Scientist: The target is an arrestin-like N-terminal domain-containing protein from Hyphomicrobiales: MQTVRFKAGDTLSFVGQVNVADGVQWAGRGKIRKSDGTQVADLDVSLTGDLQKWVVIEKAASETAFWPNPATPGASVELFFDYELYDPLGDTVLSSETVRVIVEYDPTRG

The starting nanobody, numbered sequentially along the chain, is: EVQLVESGGGLVQAGGSLRLSCVASGIILSKGLNAWYRQPPGNERDWVATIYRKIILYADSVKGRFTVSRDNAKNTLYLQMNSLEPEDTATYYCWDSKANIWGQGTLVTVSS

Colleague: The structures and effects on binding here are presumably sensible guesses from structure prediction, and none is a measurement.

Scientist: What happens with I55->R/L57->Y in the nanobody's CDR2? I55 rests on the target's strand residues S13, F14 and V15, and L57 on its V15 and W54.

Colleague: The pair is predicted to be harmful, and no reliable bound structure emerges. A charge or a bulky ring may fit this largely nonpolar patch poorly.

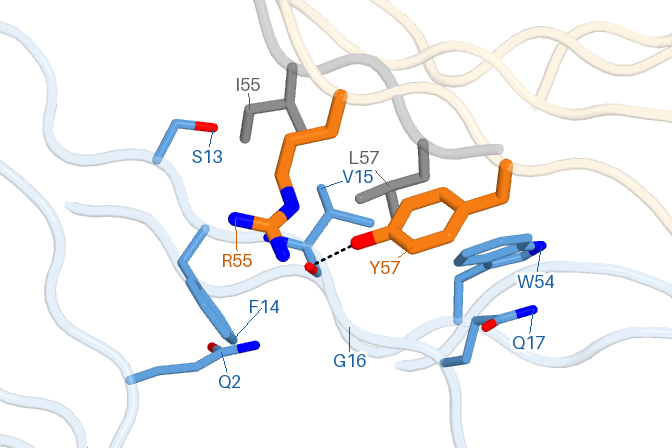
I55->R/L57->Y near target S13, F14, V15 and W54, with old side chains gray, new ones orange and target residues blue. Dashes in these pictures mark polar contacts in a single prediction; the text counts only contacts that most of the models share.

Scientist: And T50->E/S97->D? T50 in CDR2 lies against target W54, while S97 in CDR3 grazes target T48.

Colleague: The calculation strongly disfavors it and cannot place the binder with confidence. Burying a carboxylate against tryptophan could be costly, though the two edits aren't separated.

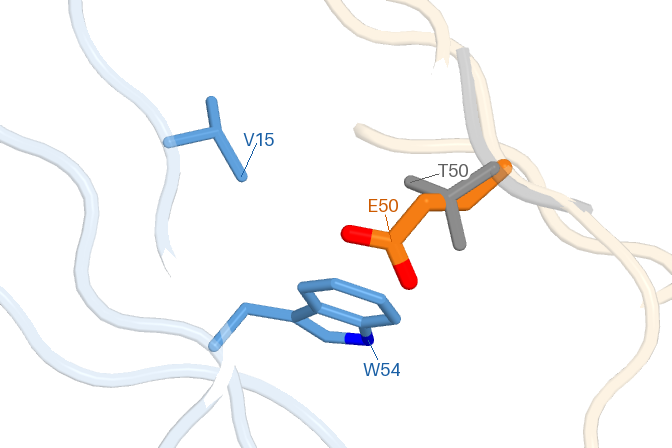
T50->E beside target V15 and W54, with the variant overlaid on the parent's pose.

Scientist: What about L33->F/L57->W? L33 in CDR1 touches target W54, as does L57, which also reaches target V15.

Colleague: That is computed to be unfavorable. The binding geometry is uncertain, but two larger rings might crowd the target's tryptophan.

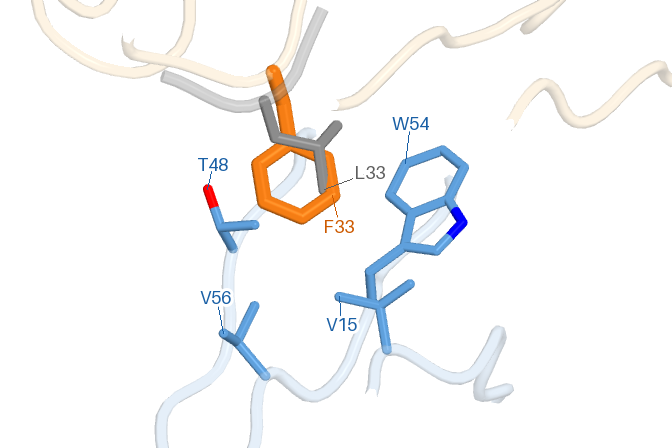
L33->F among target V15, T48, W54 and V56.

Scientist: How does T50->N/Y52->R fare? T50 meets target W54, and Y52 in CDR2 covers target V15, V56 and E58, hydrogen-bonding to that glutamate.

Colleague: It is predicted to impair binding severely, with no dependable pose. Arginine could in principle pair with E58, but both edits bring very polar groups to a greasy surface.

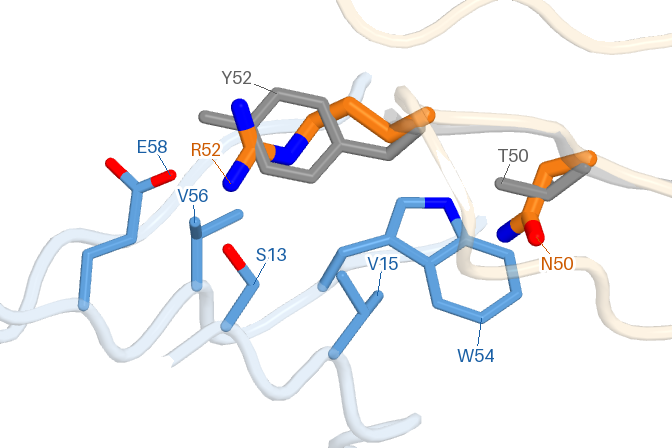
T50->N/Y52->R near target V15, W54, V56 and E58, overlaid on the parent's pose.

Scientist: Take I55->T/W95->R. I55 lies along target S13 to V15, and W95 in CDR3 leans on the target's loop at G49 and D50.

Colleague: This variant is disfavored by the calculation, and its placement is unclear. Shrinking one hydrophobic side chain and charging another may sacrifice too much packing.

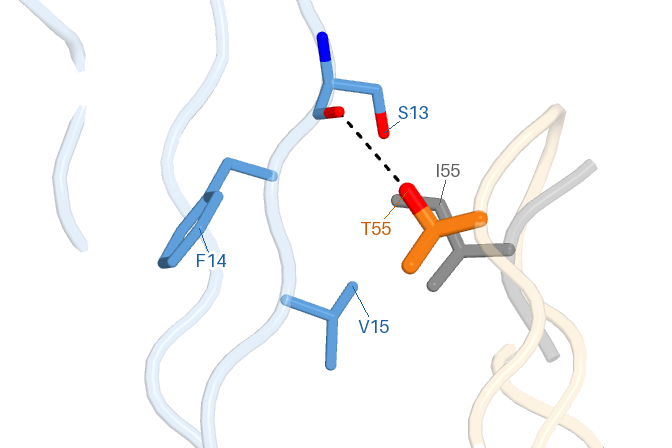
I55->T beside target S13, F14 and V15.

Scientist: What of T50->H/R53->W? T50 contacts target W54, and R53 in CDR2 forms a salt bridge with target E58.

Colleague: Together they are predicted to be very harmful, again without a trustworthy complex. Tryptophan cannot replace the charge pairing, and histidine may be too polar or bulky beside W54.

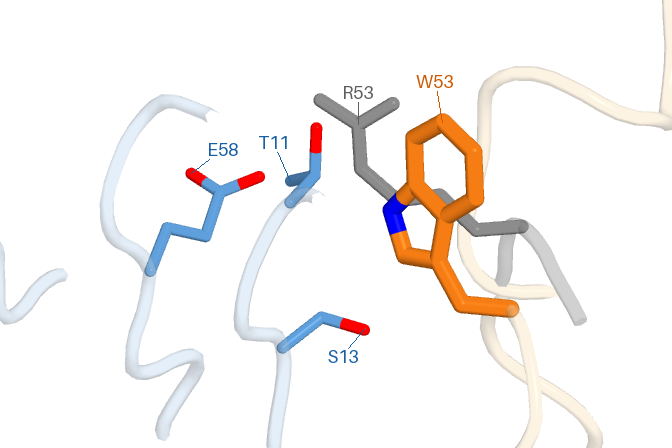
R53->W near target T11, S13 and E58.

Scientist: And Y52->W/S97->D? The tyrosine touches target V15 and V56 and hydrogen-bonds to target E58, while the serine only brushes target T48.

Colleague: The combination is predicted to improve binding and becomes the parent sequence. W52 gives up the hydrogen bond but spreads across target S13, V15, V56 and E58. D97 rests against target T48 and hydrogen-bonds to it, while framework W47 loses touch with target Q17. The broader ring, the new bond or both could explain the gain. It also suggests that T50->E was the trouble in the earlier pairing with S97->D.

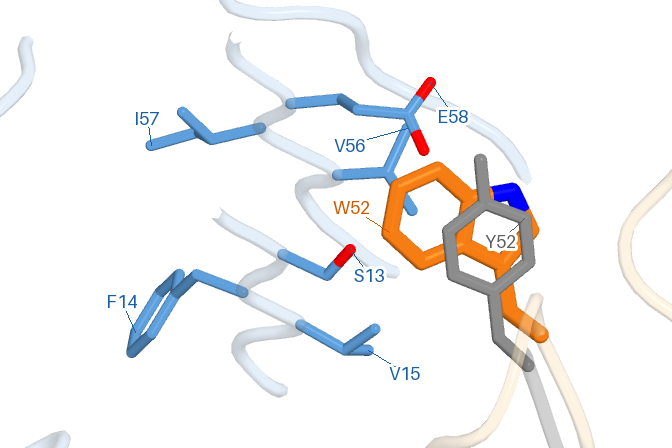
Y52->W among target S13, V15, V56 and E58.

Scientist: From that parent, what does T50->I/W95->Y do? T50 sits on target W54, and W95 on target G49 and D50.

Colleague: It is computed to be favorable, so both edits join the parent sequence. I50 still contacts W54, now with a wholly nonpolar side chain, which plausibly suits the ring better. Y95 keeps the loop contacts and adds a hydrogen bond to the backbone of target D50. The binder's W47 also regains target Q17. Neither edit can be credited alone.

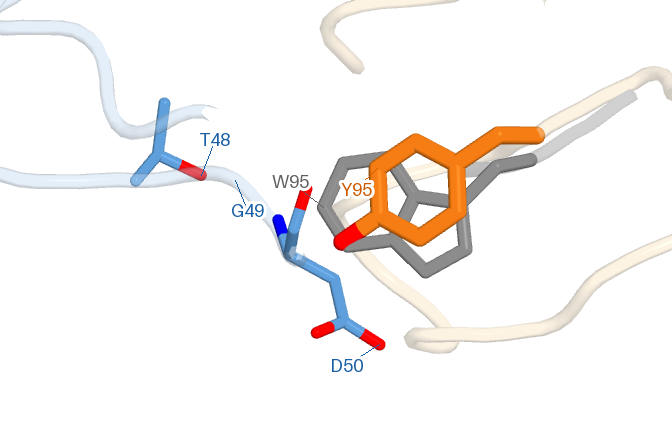
W95->Y beside target T48, G49 and D50.

Scientist: What about I50->V/D97->N? I50 presses on target W54, and D97 both touches and hydrogen-bonds to target T48.

Colleague: Small as they are, these edits are strongly disfavored by the calculation. V50 still meets W54, and N97 keeps the bond to T48 but loses the packing. Framework Y37 loses its hydrogen bond to the backbone of target Q52, and the binder's I55 leaves target F14. The fit may loosen across the interface.

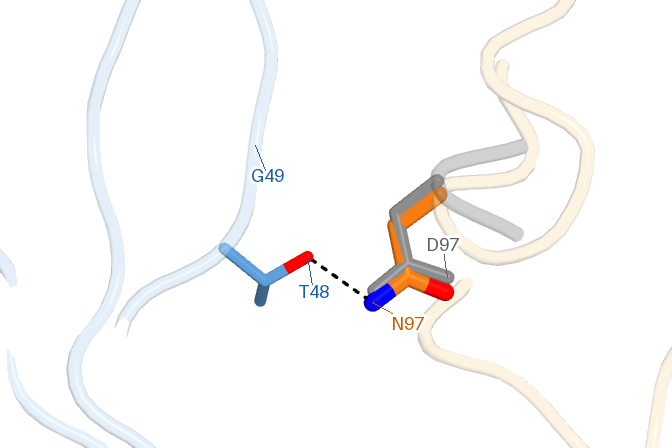
D97->N next to target T48 and G49.

Scientist: How about L33->F/I55->L? L33 contacts target W54, and I55 target S13, F14 and V15.

Colleague: Binding is predicted to be greatly impaired. F33 reaches target T48 and V56 as well as W54, and L55 keeps the same partners, but the binder's Y95 loses its bond to the target D50 backbone. The larger ring may nudge the binder out of position, so extra contacts need not help.

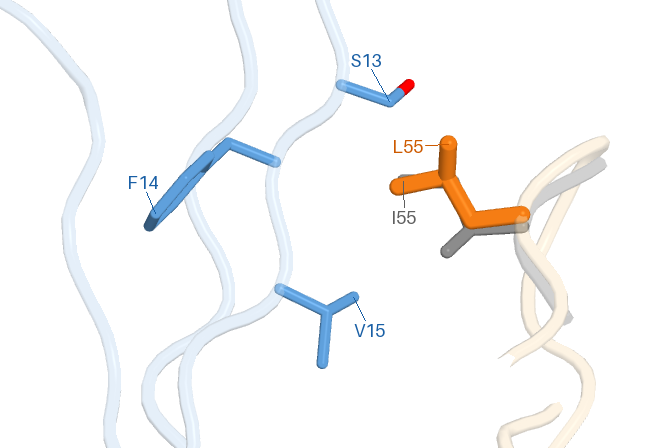
I55->L against target S13, F14 and V15.

Scientist: Consider R53->A/N100->H. R53 lies against target E58 in a salt bridge, and N100 in CDR3 hardly reaches target D50.

Colleague: That is computed to be highly unfavorable. A53 only skims target S13, and H100 finds no lasting partner. The binder's D97 gains a hydrogen bond to the target G49 backbone, while Y95 loses its own to D50. The missing salt bridge is the likeliest cause.

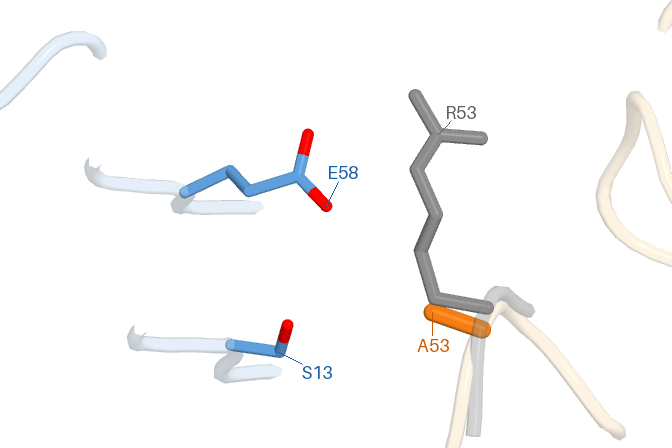
R53->A near target S13 and E58.

Scientist: And R53->D/N100->A, replacing the same salt bridge to target E58 and faint contact with target D50?

Colleague: This too is predicted to be very harmful. D53 scarcely meets target S13, A100 has no stable contact, and D97 and Y95 show the same gain and loss of backbone bonds. Aspartate may also repel E58, but the alanine variant suggests that losing arginine is damaging enough.

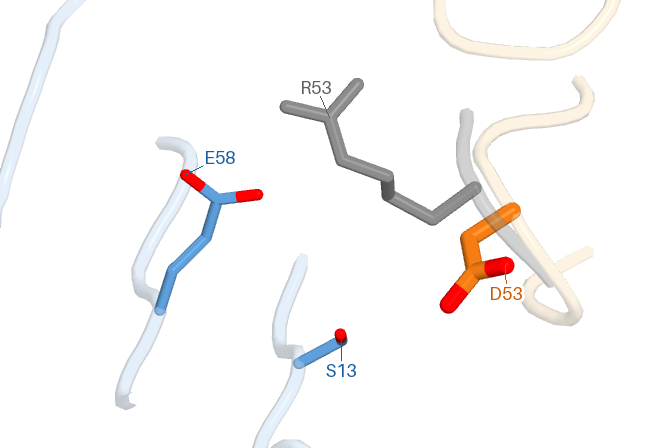
R53->D near target S13 and E58.

Scientist: What does L57->V/N100->D do? L57 spans target V15 and W54, and N100 grazes target D50.

Colleague: It is predicted to be harmless, with no real gain, so the parent sequence stays. V57 keeps W54 but loses V15, and D100 puts a like charge near target D50. Both positions seem to have some slack, unless the effects cancel.

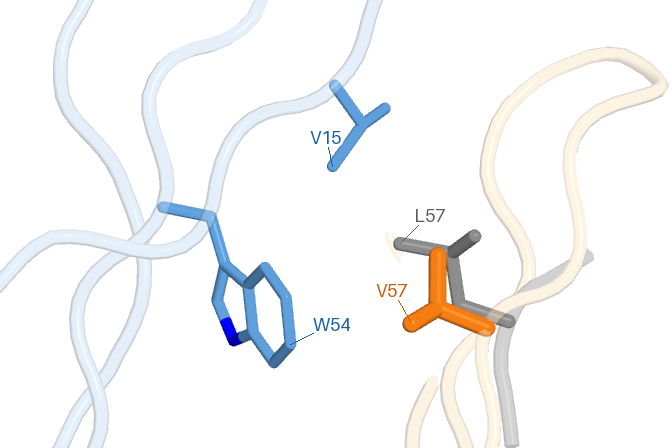
L57->V beside target V15 and W54.

Scientist: What about W52->M/L57->F? W52 covers target S13, V15, V56 and E58, and L57 touches target V15 and W54.

Colleague: The calculation disfavors it. M52 retains only V15 and V56, while F57 has the same partners as leucine. A flexible chain probably covers these strands less well than a flat ring, though the added bulk at 57 may contribute.

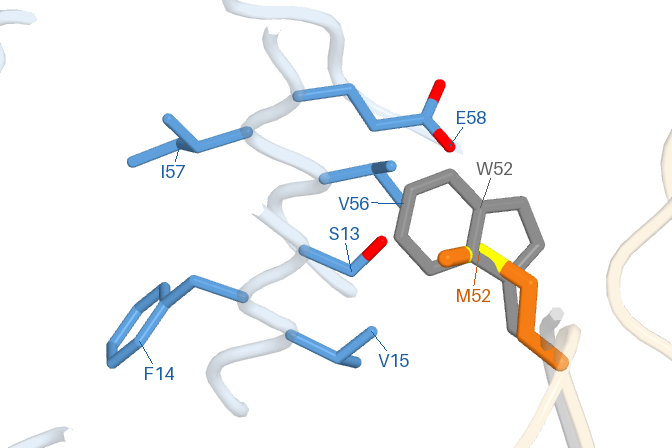
W52->M among target S13, V15, V56 and E58.

Scientist: And L33->F/L57->Y? Both leucines flank target W54, with L57 also on target V15.

Colleague: They are computed to be strongly unfavorable. F33 touches target T48 and W54, and Y57 keeps its partners while hydrogen-bonding to the V15 backbone. However, the binder's Y37 loses its backbone bond to target Q52, and W47 loses target Q17. Rings here may pry the framework away. Every variant with an aromatic at either position is disfavored, though each carries a second edit.

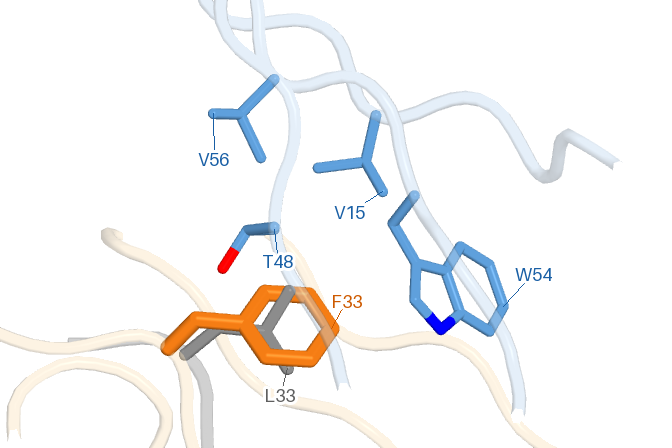
L33->F near target V15, T48, W54 and V56.

Scientist: How does I50->V/D97->L fare? I50 rests on target W54, and D97 hydrogen-bonds to target T48.

Colleague: The prediction is that it impairs binding badly. V50 stays on W54, and L97 now touches it too, bonding to T48 through its own backbone. The binder's L33 and L57 both lose W54, with L33 moving to target V15. Y37 switches its hydrogen bond from target Q52 to W54, and W47 gains one to target Q17. Leucine may be disrupting the packing around the target's tryptophan.

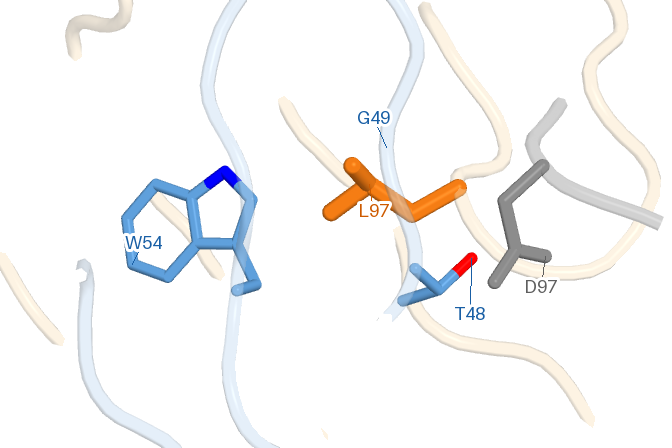
D97->L beside target T48, G49 and W54.

Scientist: What about D97->L/N100->H? D97 is bonded to target T48, and N100 just brushes target D50.

Colleague: This variant is heavily disfavored by the calculation. L97 contacts target T48 and W54, again with a backbone bond to T48. H100 hydrogen-bonds to target T48 and D50, and the binder's Y37 and D46 form new bonds too. Yet L33 loses target W54, W47 loses target Q17, and Y37 loses the target Q52 backbone. A similar disturbance with I50 intact points toward L97 as the cause.

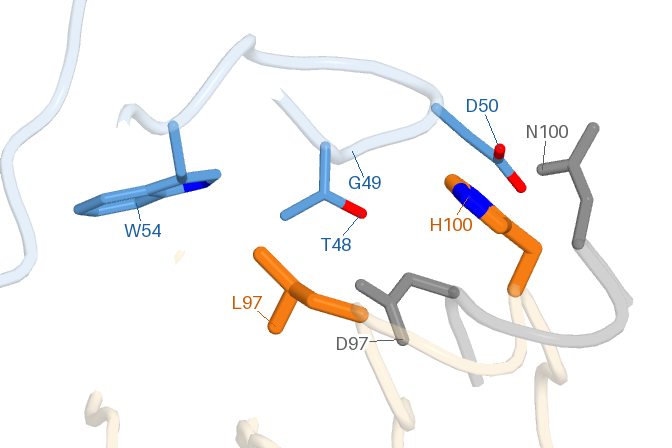
D97->L/N100->H near target T48, G49, D50 and W54.

Scientist: And L33->V/R53->P? L33 lies on target W54, and R53 pairs with target E58.

Colleague: That is predicted to be severely harmful, and no convincing complex forms. Proline removes the charge and may distort CDR2, while valine may fall short of W54.

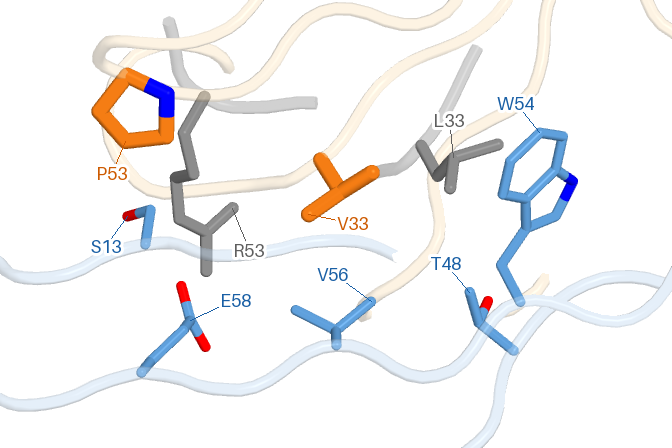
L33->V/R53->P near target S13, W54 and E58.

Scientist: Which design comes out best?

Colleague: The one carrying T50->I/Y52->W/W95->Y/S97->D. It is computed to be far more favorable than the start, with moderate confidence in its interface: EVQLVESGGGLVQAGGSLRLSCVASGIILSKGLNAWYRQPPGNERDWVAIIWRKIILYADSVKGRFTVSRDNAKNTLYLQMNSLEPEDTATYYCYDDKANIWGQGTLVTVSS

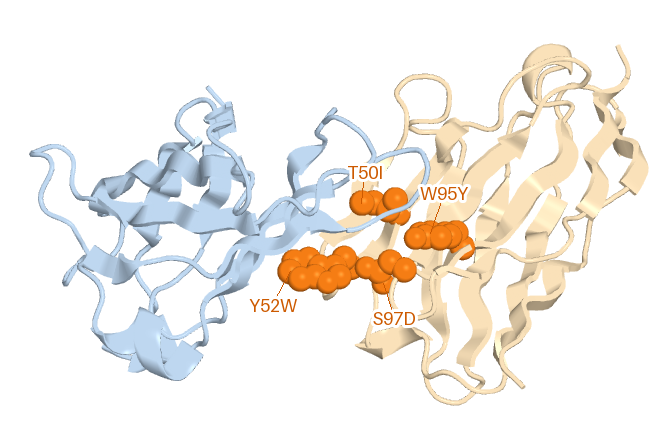
The whole final complex, with the target pale blue, the binder pale orange and the changed side chains as orange spheres.

Scientist: So what does this target want from a binder?

Colleague: The predictions favor a snug nonpolar surround for target W54, made of the binder's L33, W47, I50 and L57, with valine tolerated at 57. Along the target's strands, they favor a broad ring at 52, isoleucine at 55, and arginine at 53 to pair with target E58. Around target T48 to Q52, they favor tyrosine at 95 and aspartate at 97 for hydrogen bonding, supported by framework Y37, R45 and W102. Position 100 seems to contribute little.

Since the edits come in pairs, individual preferences remain inferences. The predictions argue against charged or strongly polar residues at 50, aromatics at 33 or 57, leucine at 97 and any loss of R53. New contacts seem to offer little when they displace those around target W54 or the backbone bonds to the target's loop.